# Designing a nanobody against an HxlR-type protein

The target is an HTH hxlR-type domain-containing protein from Lactobacillaceae.

Target sequence: MKKKRKGGTTMAFEPVDCWIDAGLDSLLGKWKIPVLIQLRATPVLRFSDLQRALPDVTKKMLTQTLRELAADDLVQRTVYPTVPPKVEYRLTAHGQELIPTLDALHAWGIQHRAHLQASGQRGAGAE

Starting nanobody, numbered sequentially along the chain: EVQLVESGGGLVQAGGSLRLSCVASGITVSNRLMAWYRQPPGNERDWVATITSDLTFYADSVKGRFTVSRDNAKNTLYLQMNSLEPEDTATYYCWDYTLNIWGQGTLVTVSS

Predicted complex (target, then binder):
């Protein structure tokens, strides 16, 4: 957001240049990270495999999640010309580059949860 | 300390069978997302099979021949390998997703 007036020494506000926000935009959503984790653990999955691996996801939510991940070039949908058509999902090359970041966050999350348990702070399994 | 220790590898004739074991310590294997990978000589590590709490998934190259399972009482993950082929020759690794840890590997050599 840019402040258009300069009153004496007031300067225009610049957006904070935050690369973390750009990365998070592609990961926001209840099911995006869970889907990426499933494809990290099993390189090729069909839609029904993802439903079974994520039993609380609805078909509508999974369809939307996969479409958004594909739009961000993190997941690839491949249709094979069989009868009936075979549809598979994979991480793209770009999605593969995200995996070390997710692994690092996962590792930190484990340590963080253990820390909160040991200190008596809220966090592990709360709510 | 958490460790995964693979065993059961060895030399086997084509068409034969082997069962690999991955014994865990420091964690329980029940309901964990775990996998088997293999590294053929001079090549990258390839995914073989994944087990979740109640689902299993297999690479196309091993489907119908390999079965992943776990025995919670023995805290052990297994890979049953049947109808082995020379291209199955590799070091086989057990992997735990949650901690991102690997075992030391166990060598399987399939001779023609």

Every structure and outcome described here is a computed prediction, not a laboratory measurement.

## CDR3 and position 55 of CDR2

Q: What happens when the binder takes two CDR3 mutations, tyrosine 97 to histidine and asparagine 100 to arginine?

A: The pair ranks lower than the starting design, which remains the parent sequence. Neither version can be placed reliably on the target, so contacts cannot explain the result, and neither mutation can be blamed alone.

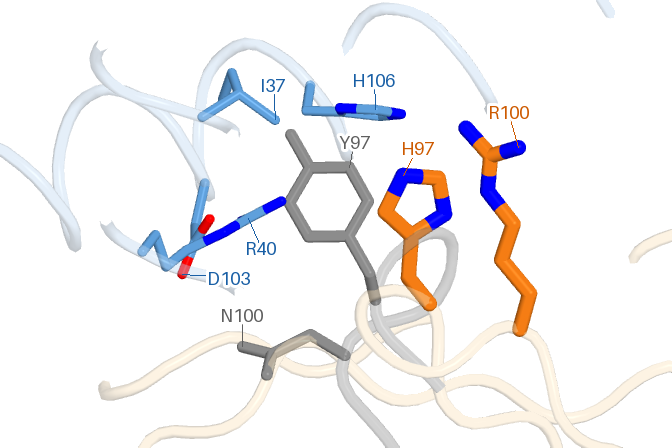
Tyrosine 97 to histidine and asparagine 100 to arginine, with old side chains in gray, new ones in orange, and target Ile37, Arg40, Asp103 and His106 in blue. The close-ups each come from a single predicted structure, whose polar contacts are dashed; the discussion ignores those that don't recur across predictions.

Q: How does leucine 55 to phenylalanine, in CDR2, fare?

A: It is predicted to be deleterious and is dropped. With an aromatic ring in place of the branched chain, the binder still has no dependable position on the target, leaving the cause unclear.

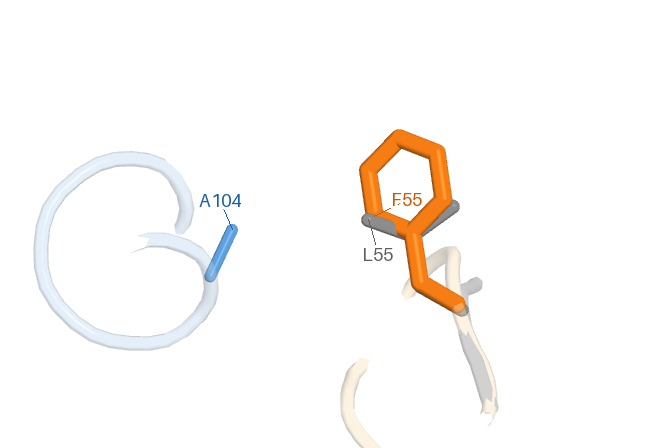
Leucine 55 to phenylalanine, with target Ala104 shown and the old binder laid onto the new pose.

Q: And leucine 55 to methionine?

A: This step is predicted to improve binding and gives the new parent sequence. The binder now adopts a credible pose, with Met55 resting against target Arg52. A flexible, unbranched chain may fit alongside the long arginine more easily than leucine or phenylalanine does.

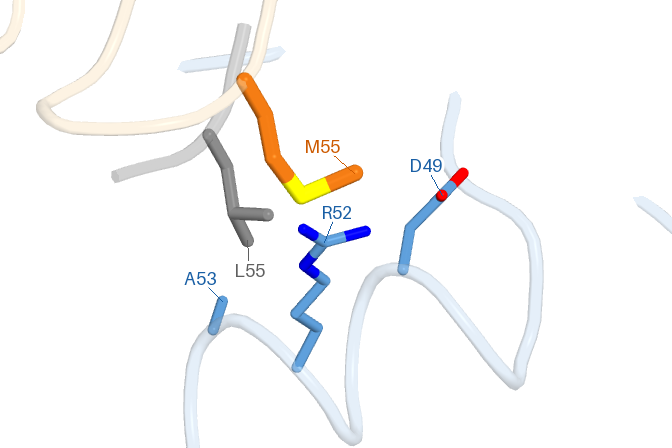
Leucine 55 to methionine, shown with target Asp49, Arg52 and Ala53.

## Around target Arg40 and Ala41

Q: What does tyrosine 97 to glutamate do in CDR3?

A: It is expected to reduce affinity sharply, so Tyr97 stays. The ring lies against target Ile37 and Ala41, a nonpolar patch on a helix, whereas the glutamate variant has no reliable placement. A carboxylate is probably costly to bury on such a surface, even with target Arg40 nearby.

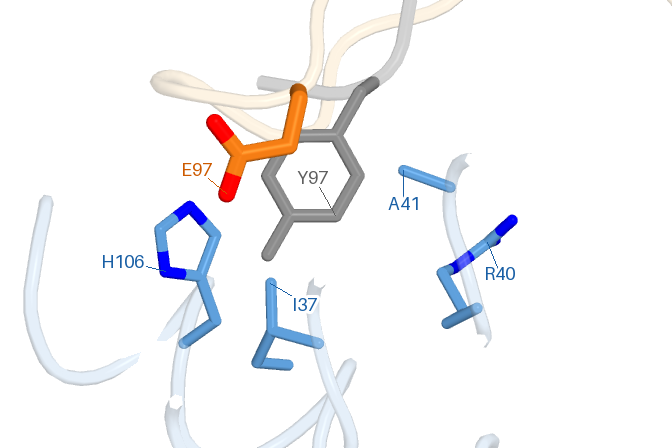
Tyrosine 97 to glutamate, shown with target Ile37, Arg40, Ala41 and His106.

Q: In the same loop, what about tryptophan 95 to glutamine?

A: The mutation is predicted to impair binding and is set aside. Binder Trp95 presses against target Arg40 and Ala41, and with glutamine the pose becomes uncertain. The broad indole likely covers this end of the helix in a way that a smaller, polar amide cannot.

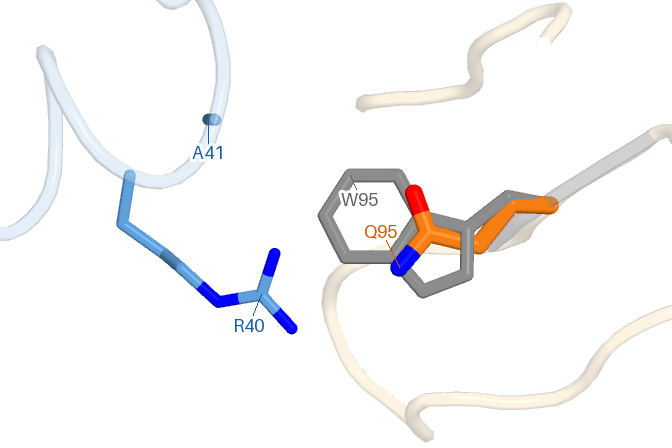
Tryptophan 95 to glutamine, laid onto the earlier design's pose, with target Arg40 and Ala41.

Q: Suppose aspartate 54 to asparagine in CDR2 comes together with tyrosine 97 to leucine. What follows?

A: The combination is predicted to be neutral, and the parent sequence is unchanged. Binder Asp54 only grazes target Arg52, and Asn54 does little more, brushing Arg52 and Ala53. Leu97 keeps the tyrosine's contacts with target Ile37 and Ala41 and adds Arg40.

Elsewhere, binder Thr50 gains packing against target Ala41, as does Met55 against target Ala53, and binder Asp60 no longer sits close to the like-charged target Glu88. These apparent gains bring no net benefit. Leucine may be an adequate nonpolar substitute at 97, though the two mutations could also offset each other.

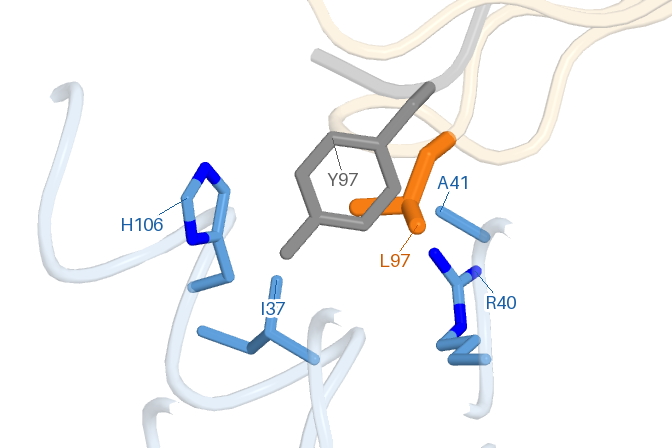
Tyrosine 97 to leucine, shown with target Ile37, Arg40, Ala41 and His106.

Q: How does the design respond to threonine 50 to glutamine, in CDR2?

A: It ranks far lower, and Thr50 is retained. Threonine donates a hydrogen bond to the backbone of target Ala41 and nestles against Thr42, where the helix gives way to a loop. The glutamine variant finds no trustworthy pose. Both side chains can form hydrogen bonds, so the extra length is the likelier problem.

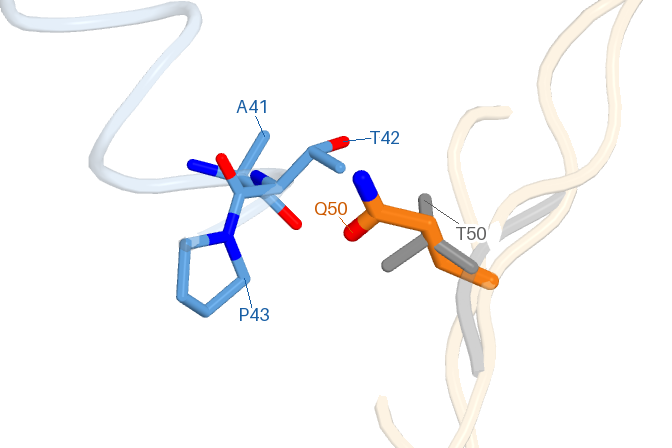
Threonine 50 to glutamine, laid onto the earlier design's pose, with target Ala41, Thr42 and Pro43.

## Target Gln38 and Arg52

Q: Turning to CDR1, what is the effect of leucine 33 to tyrosine?

A: It is predicted to be beneficial, and Tyr33 joins the parent sequence. Leucine contacts only target Ala41. Tyrosine preserves that contact and reaches target Gln38, lying against it and forming a hydrogen bond, while binder Tyr97 picks up packing against target Arg40. The longer, aromatic side chain seems to cover more of the helix face.

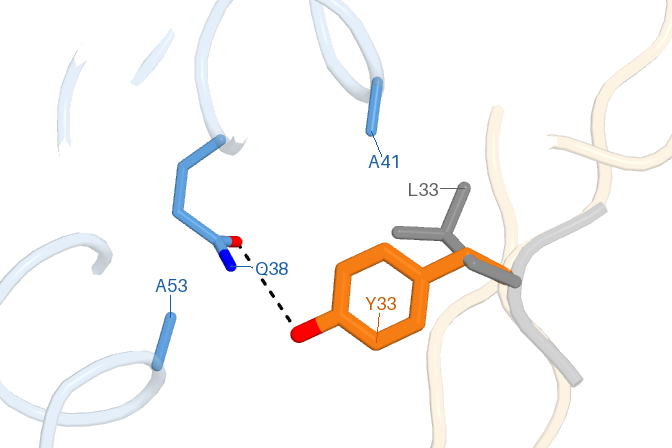
Leucine 33 to tyrosine, shown with target Gln38, Ala41 and Ala53.

Q: Back in CDR2, where does methionine 55 to asparagine lead?

A: This mutation is expected to enhance affinity greatly and is carried forward. Methionine simply leans on target Arg52, whereas asparagine also hydrogen-bonds to its side chain and backbone. Other binder residues engage too: the Thr56 backbone bonds to that arginine, Phe57 settles against it, and Thr50 gains a hydrogen bond to target Thr42. A short amide appears to satisfy the arginine's polar groups while letting the surrounding segment draw closer.

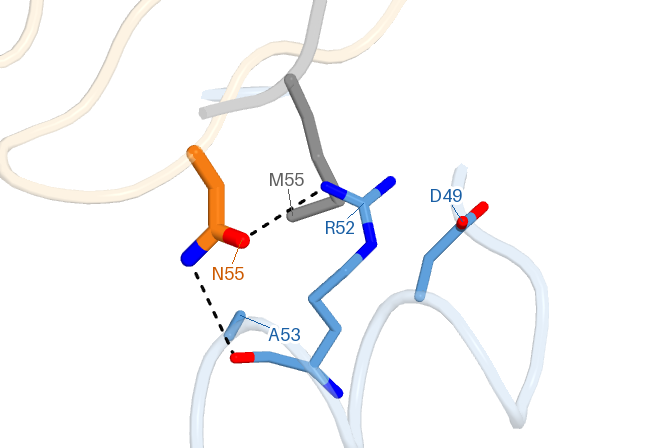
Methionine 55 to asparagine, shown with target Asp49, Arg52 and Ala53.

## The binder loops facing target Arg40 and Arg52

Q: Tyrosine 97 to phenylalanine removes a hydroxyl group. How does it rank?

A: It ranks lower, so the parent sequence keeps Tyr97. Both rings contact target Ile37, Arg40 and Ala41, but the hydrogen bond from the backbone of residue 97 to Arg40 disappears. The hydroxyl does not make that bond, so its role may be indirect, perhaps in positioning the loop.

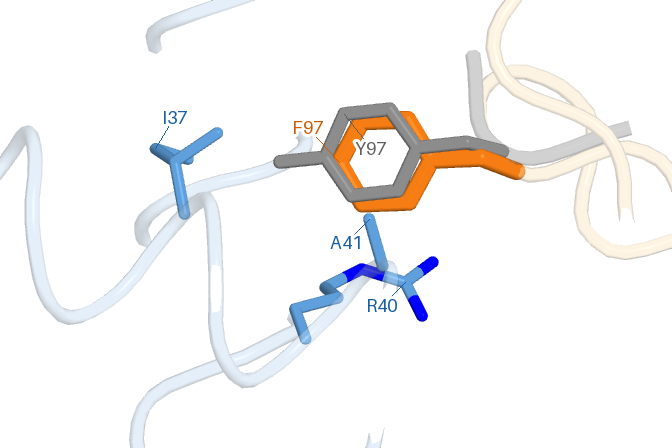
Tyrosine 97 to phenylalanine, shown with target Ile37, Arg40 and Ala41.

Q: What comes of asparagine 55 to tyrosine?

A: It is predicted to be highly damaging and is discarded. Tyr55 still lies against target Arg52, but without the asparagine's hydrogen bonds. Its hydroxyl presumably sits too far out on a rigid ring to stand in for the amide.

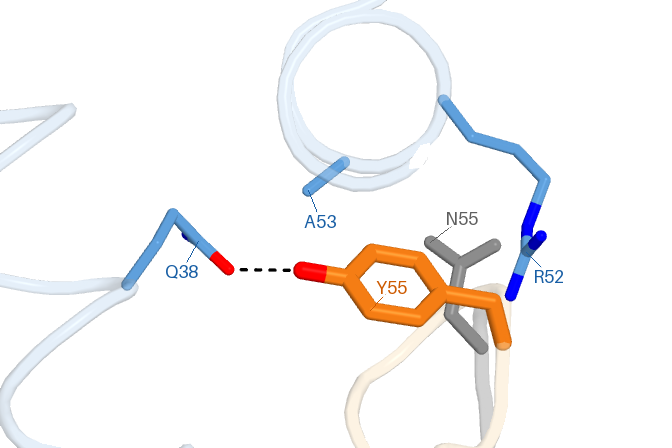
Asparagine 55 to tyrosine, shown with target Gln38, Arg52 and Ala53.

Q: And going smaller, with asparagine 55 to glycine?

A: A large drop in affinity is expected, and Asn55 stays. Glycine loses the hydrogen bonds and scarcely reaches target Arg52. Taken with the bulkier variants, this suggests that small size is not enough: the position needs polar groups at a suitable distance.

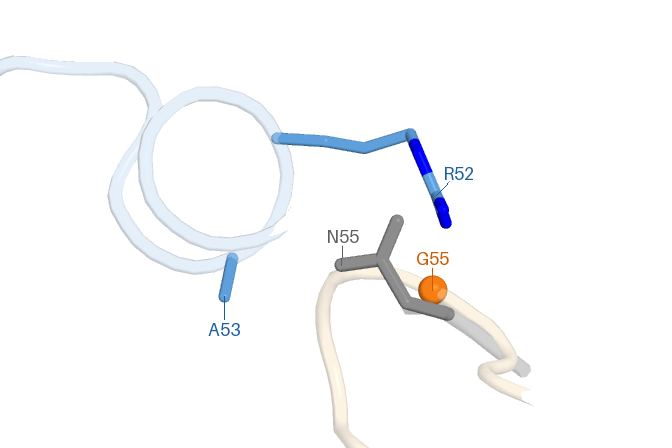
Asparagine 55 to glycine, shown with target Arg52 and Ala53.

Q: What happens in CDR3 with asparagine 100 to tyrosine?

A: The variant ranks far lower and is not kept. Binder Asn100 makes only glancing contact with target Arg40, yet with tyrosine the complex has no convincing arrangement. So faint a contact does not explain the result; the ring may crowd the interface or alter the loop's shape.

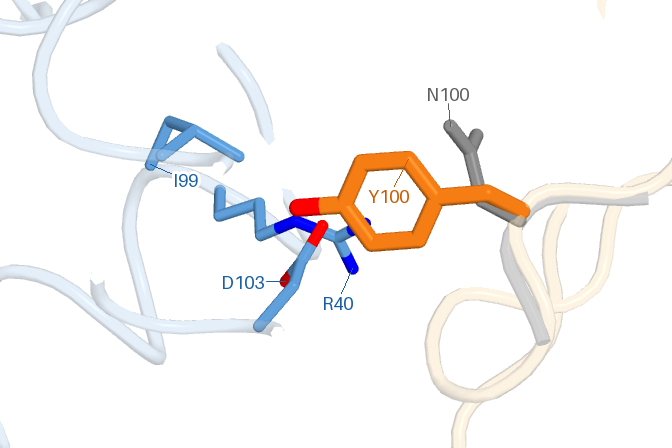
Asparagine 100 to tyrosine, laid onto the earlier design's pose, with target Arg40, Ile99 and Asp103.

## The target surface from Ile37 to Thr42

Q: How does tyrosine 33 to glutamine fare in CDR1?

A: It is predicted to impair binding severely, leaving the parent sequence as it is. Gln33 still touches target Ala41 but lacks the tyrosine's hydrogen bond to target Gln38, and binder Trp47 loses contact with target Val44. A flexible polar chain seems a poor replacement for a ring against this helix.

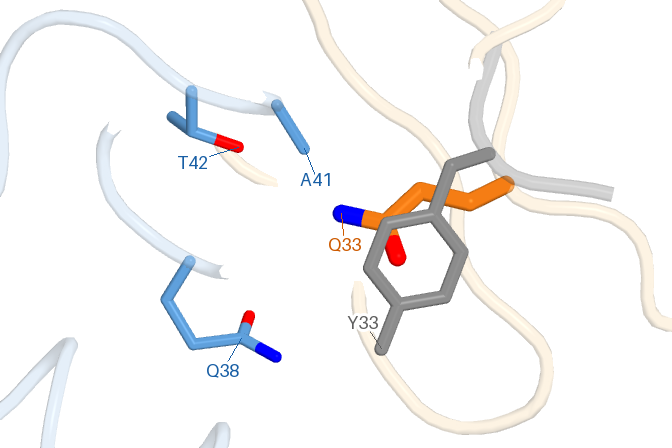
Tyrosine 33 to glutamine, shown with target Gln38, Ala41 and Thr42.

Q: What if CDR2 takes both threonine 50 to tyrosine and asparagine 55 to phenylalanine?

A: Together they are predicted to be strongly deleterious, and neither is adopted. In the parent sequence, Thr50 hydrogen-bonds to target Ala41 and Thr42, and Asn55 to target Arg52. With rings at both positions, the binder cannot be placed with confidence. The blame cannot be divided, although larger side chains at each position also fare poorly in single mutations of these residues.

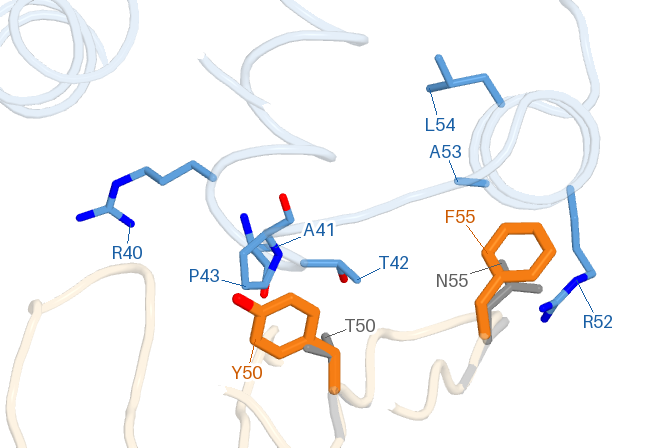
Threonine 50 to tyrosine and asparagine 55 to phenylalanine, laid onto the earlier design's pose, with target Arg40 to Pro43 and Arg52 to Leu54.

Q: What results from tyrosine 33 to tryptophan in CDR1, paired with threonine 98 to aspartate in CDR3?

A: This step is predicted to be advantageous, and both mutations enter the parent sequence. Trp33 gives up the hydrogen bond to target Gln38 but spreads across Ile37, Gln38 and Ala41. Binder Asp98, like the threonine before it, only skims target His106, and Asn55 loses its bond to the backbone of target Arg52. Wider coverage by the indole is a plausible reason for the gain, but neither mutation is tested alone.

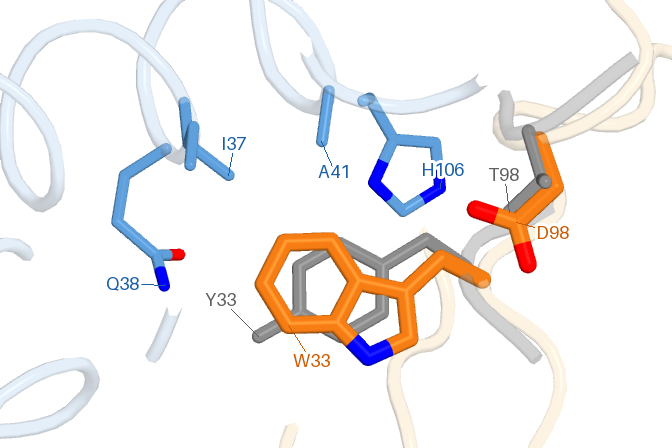
Tyrosine 33 to tryptophan and threonine 98 to aspartate, shown with target Ile37, Gln38, Ala41 and His106.

## The whole interface

The best design carries leucine 33 to tryptophan, leucine 55 to asparagine and threonine 98 to aspartate. It ranks far higher than the start, and its interface is predicted with confidence.

Final sequence: EVQLVESGGGLVQAGGSLRLSCVASGITVSNRWMAWYRQPPGNERDWVATITSDNTFYADSVKGRFTVSRDNAKNTLYLQMNSLEPEDTATYYCWDYDLNIWGQGTLVTVSS

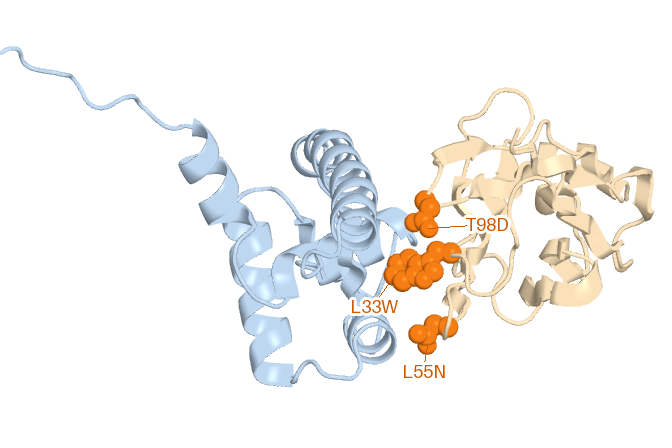
The whole final complex, with the target in pale blue, the binder in pale orange and the side chains that differ from the start as orange spheres.

The predictions favor a binder that covers the target helix at Ile37, Gln38, Arg40 and Ala41 with broad aromatic side chains: tyrosine or tryptophan at 33, tryptophan at 95 and tyrosine at 97. Phenylalanine falls short at 97, and leucine appears tolerated there only on the evidence of a paired mutation. In CDR2 they favor short hydrogen-bonding residues, with Thr50 meeting target Ala41 and Thr42, and Asn55, supported by the Thr56 backbone, meeting target Arg52.

Several unmutated positions complete the modelled interface, though their preferences are untested. Binder Phe57 lies against target Thr42, Leu45, Asp49 and Arg52, while framework Tyr37 and Trp47 cover target Pro43. Binder Asp60 forms salt bridges with target Arg46 and Lys86 but sits near the like-charged Glu88, just as binder Lys63 sits near target Arg46.

The predictions argue against glutamine at binder positions 33 and 95, glutamate at 97, longer or bulkier side chains at 50 and 100, and either a ring or glycine at 55. Overall, they favor wide rings against the helix, and compact polar side chains at the start of the adjoining loop and beside target Arg52.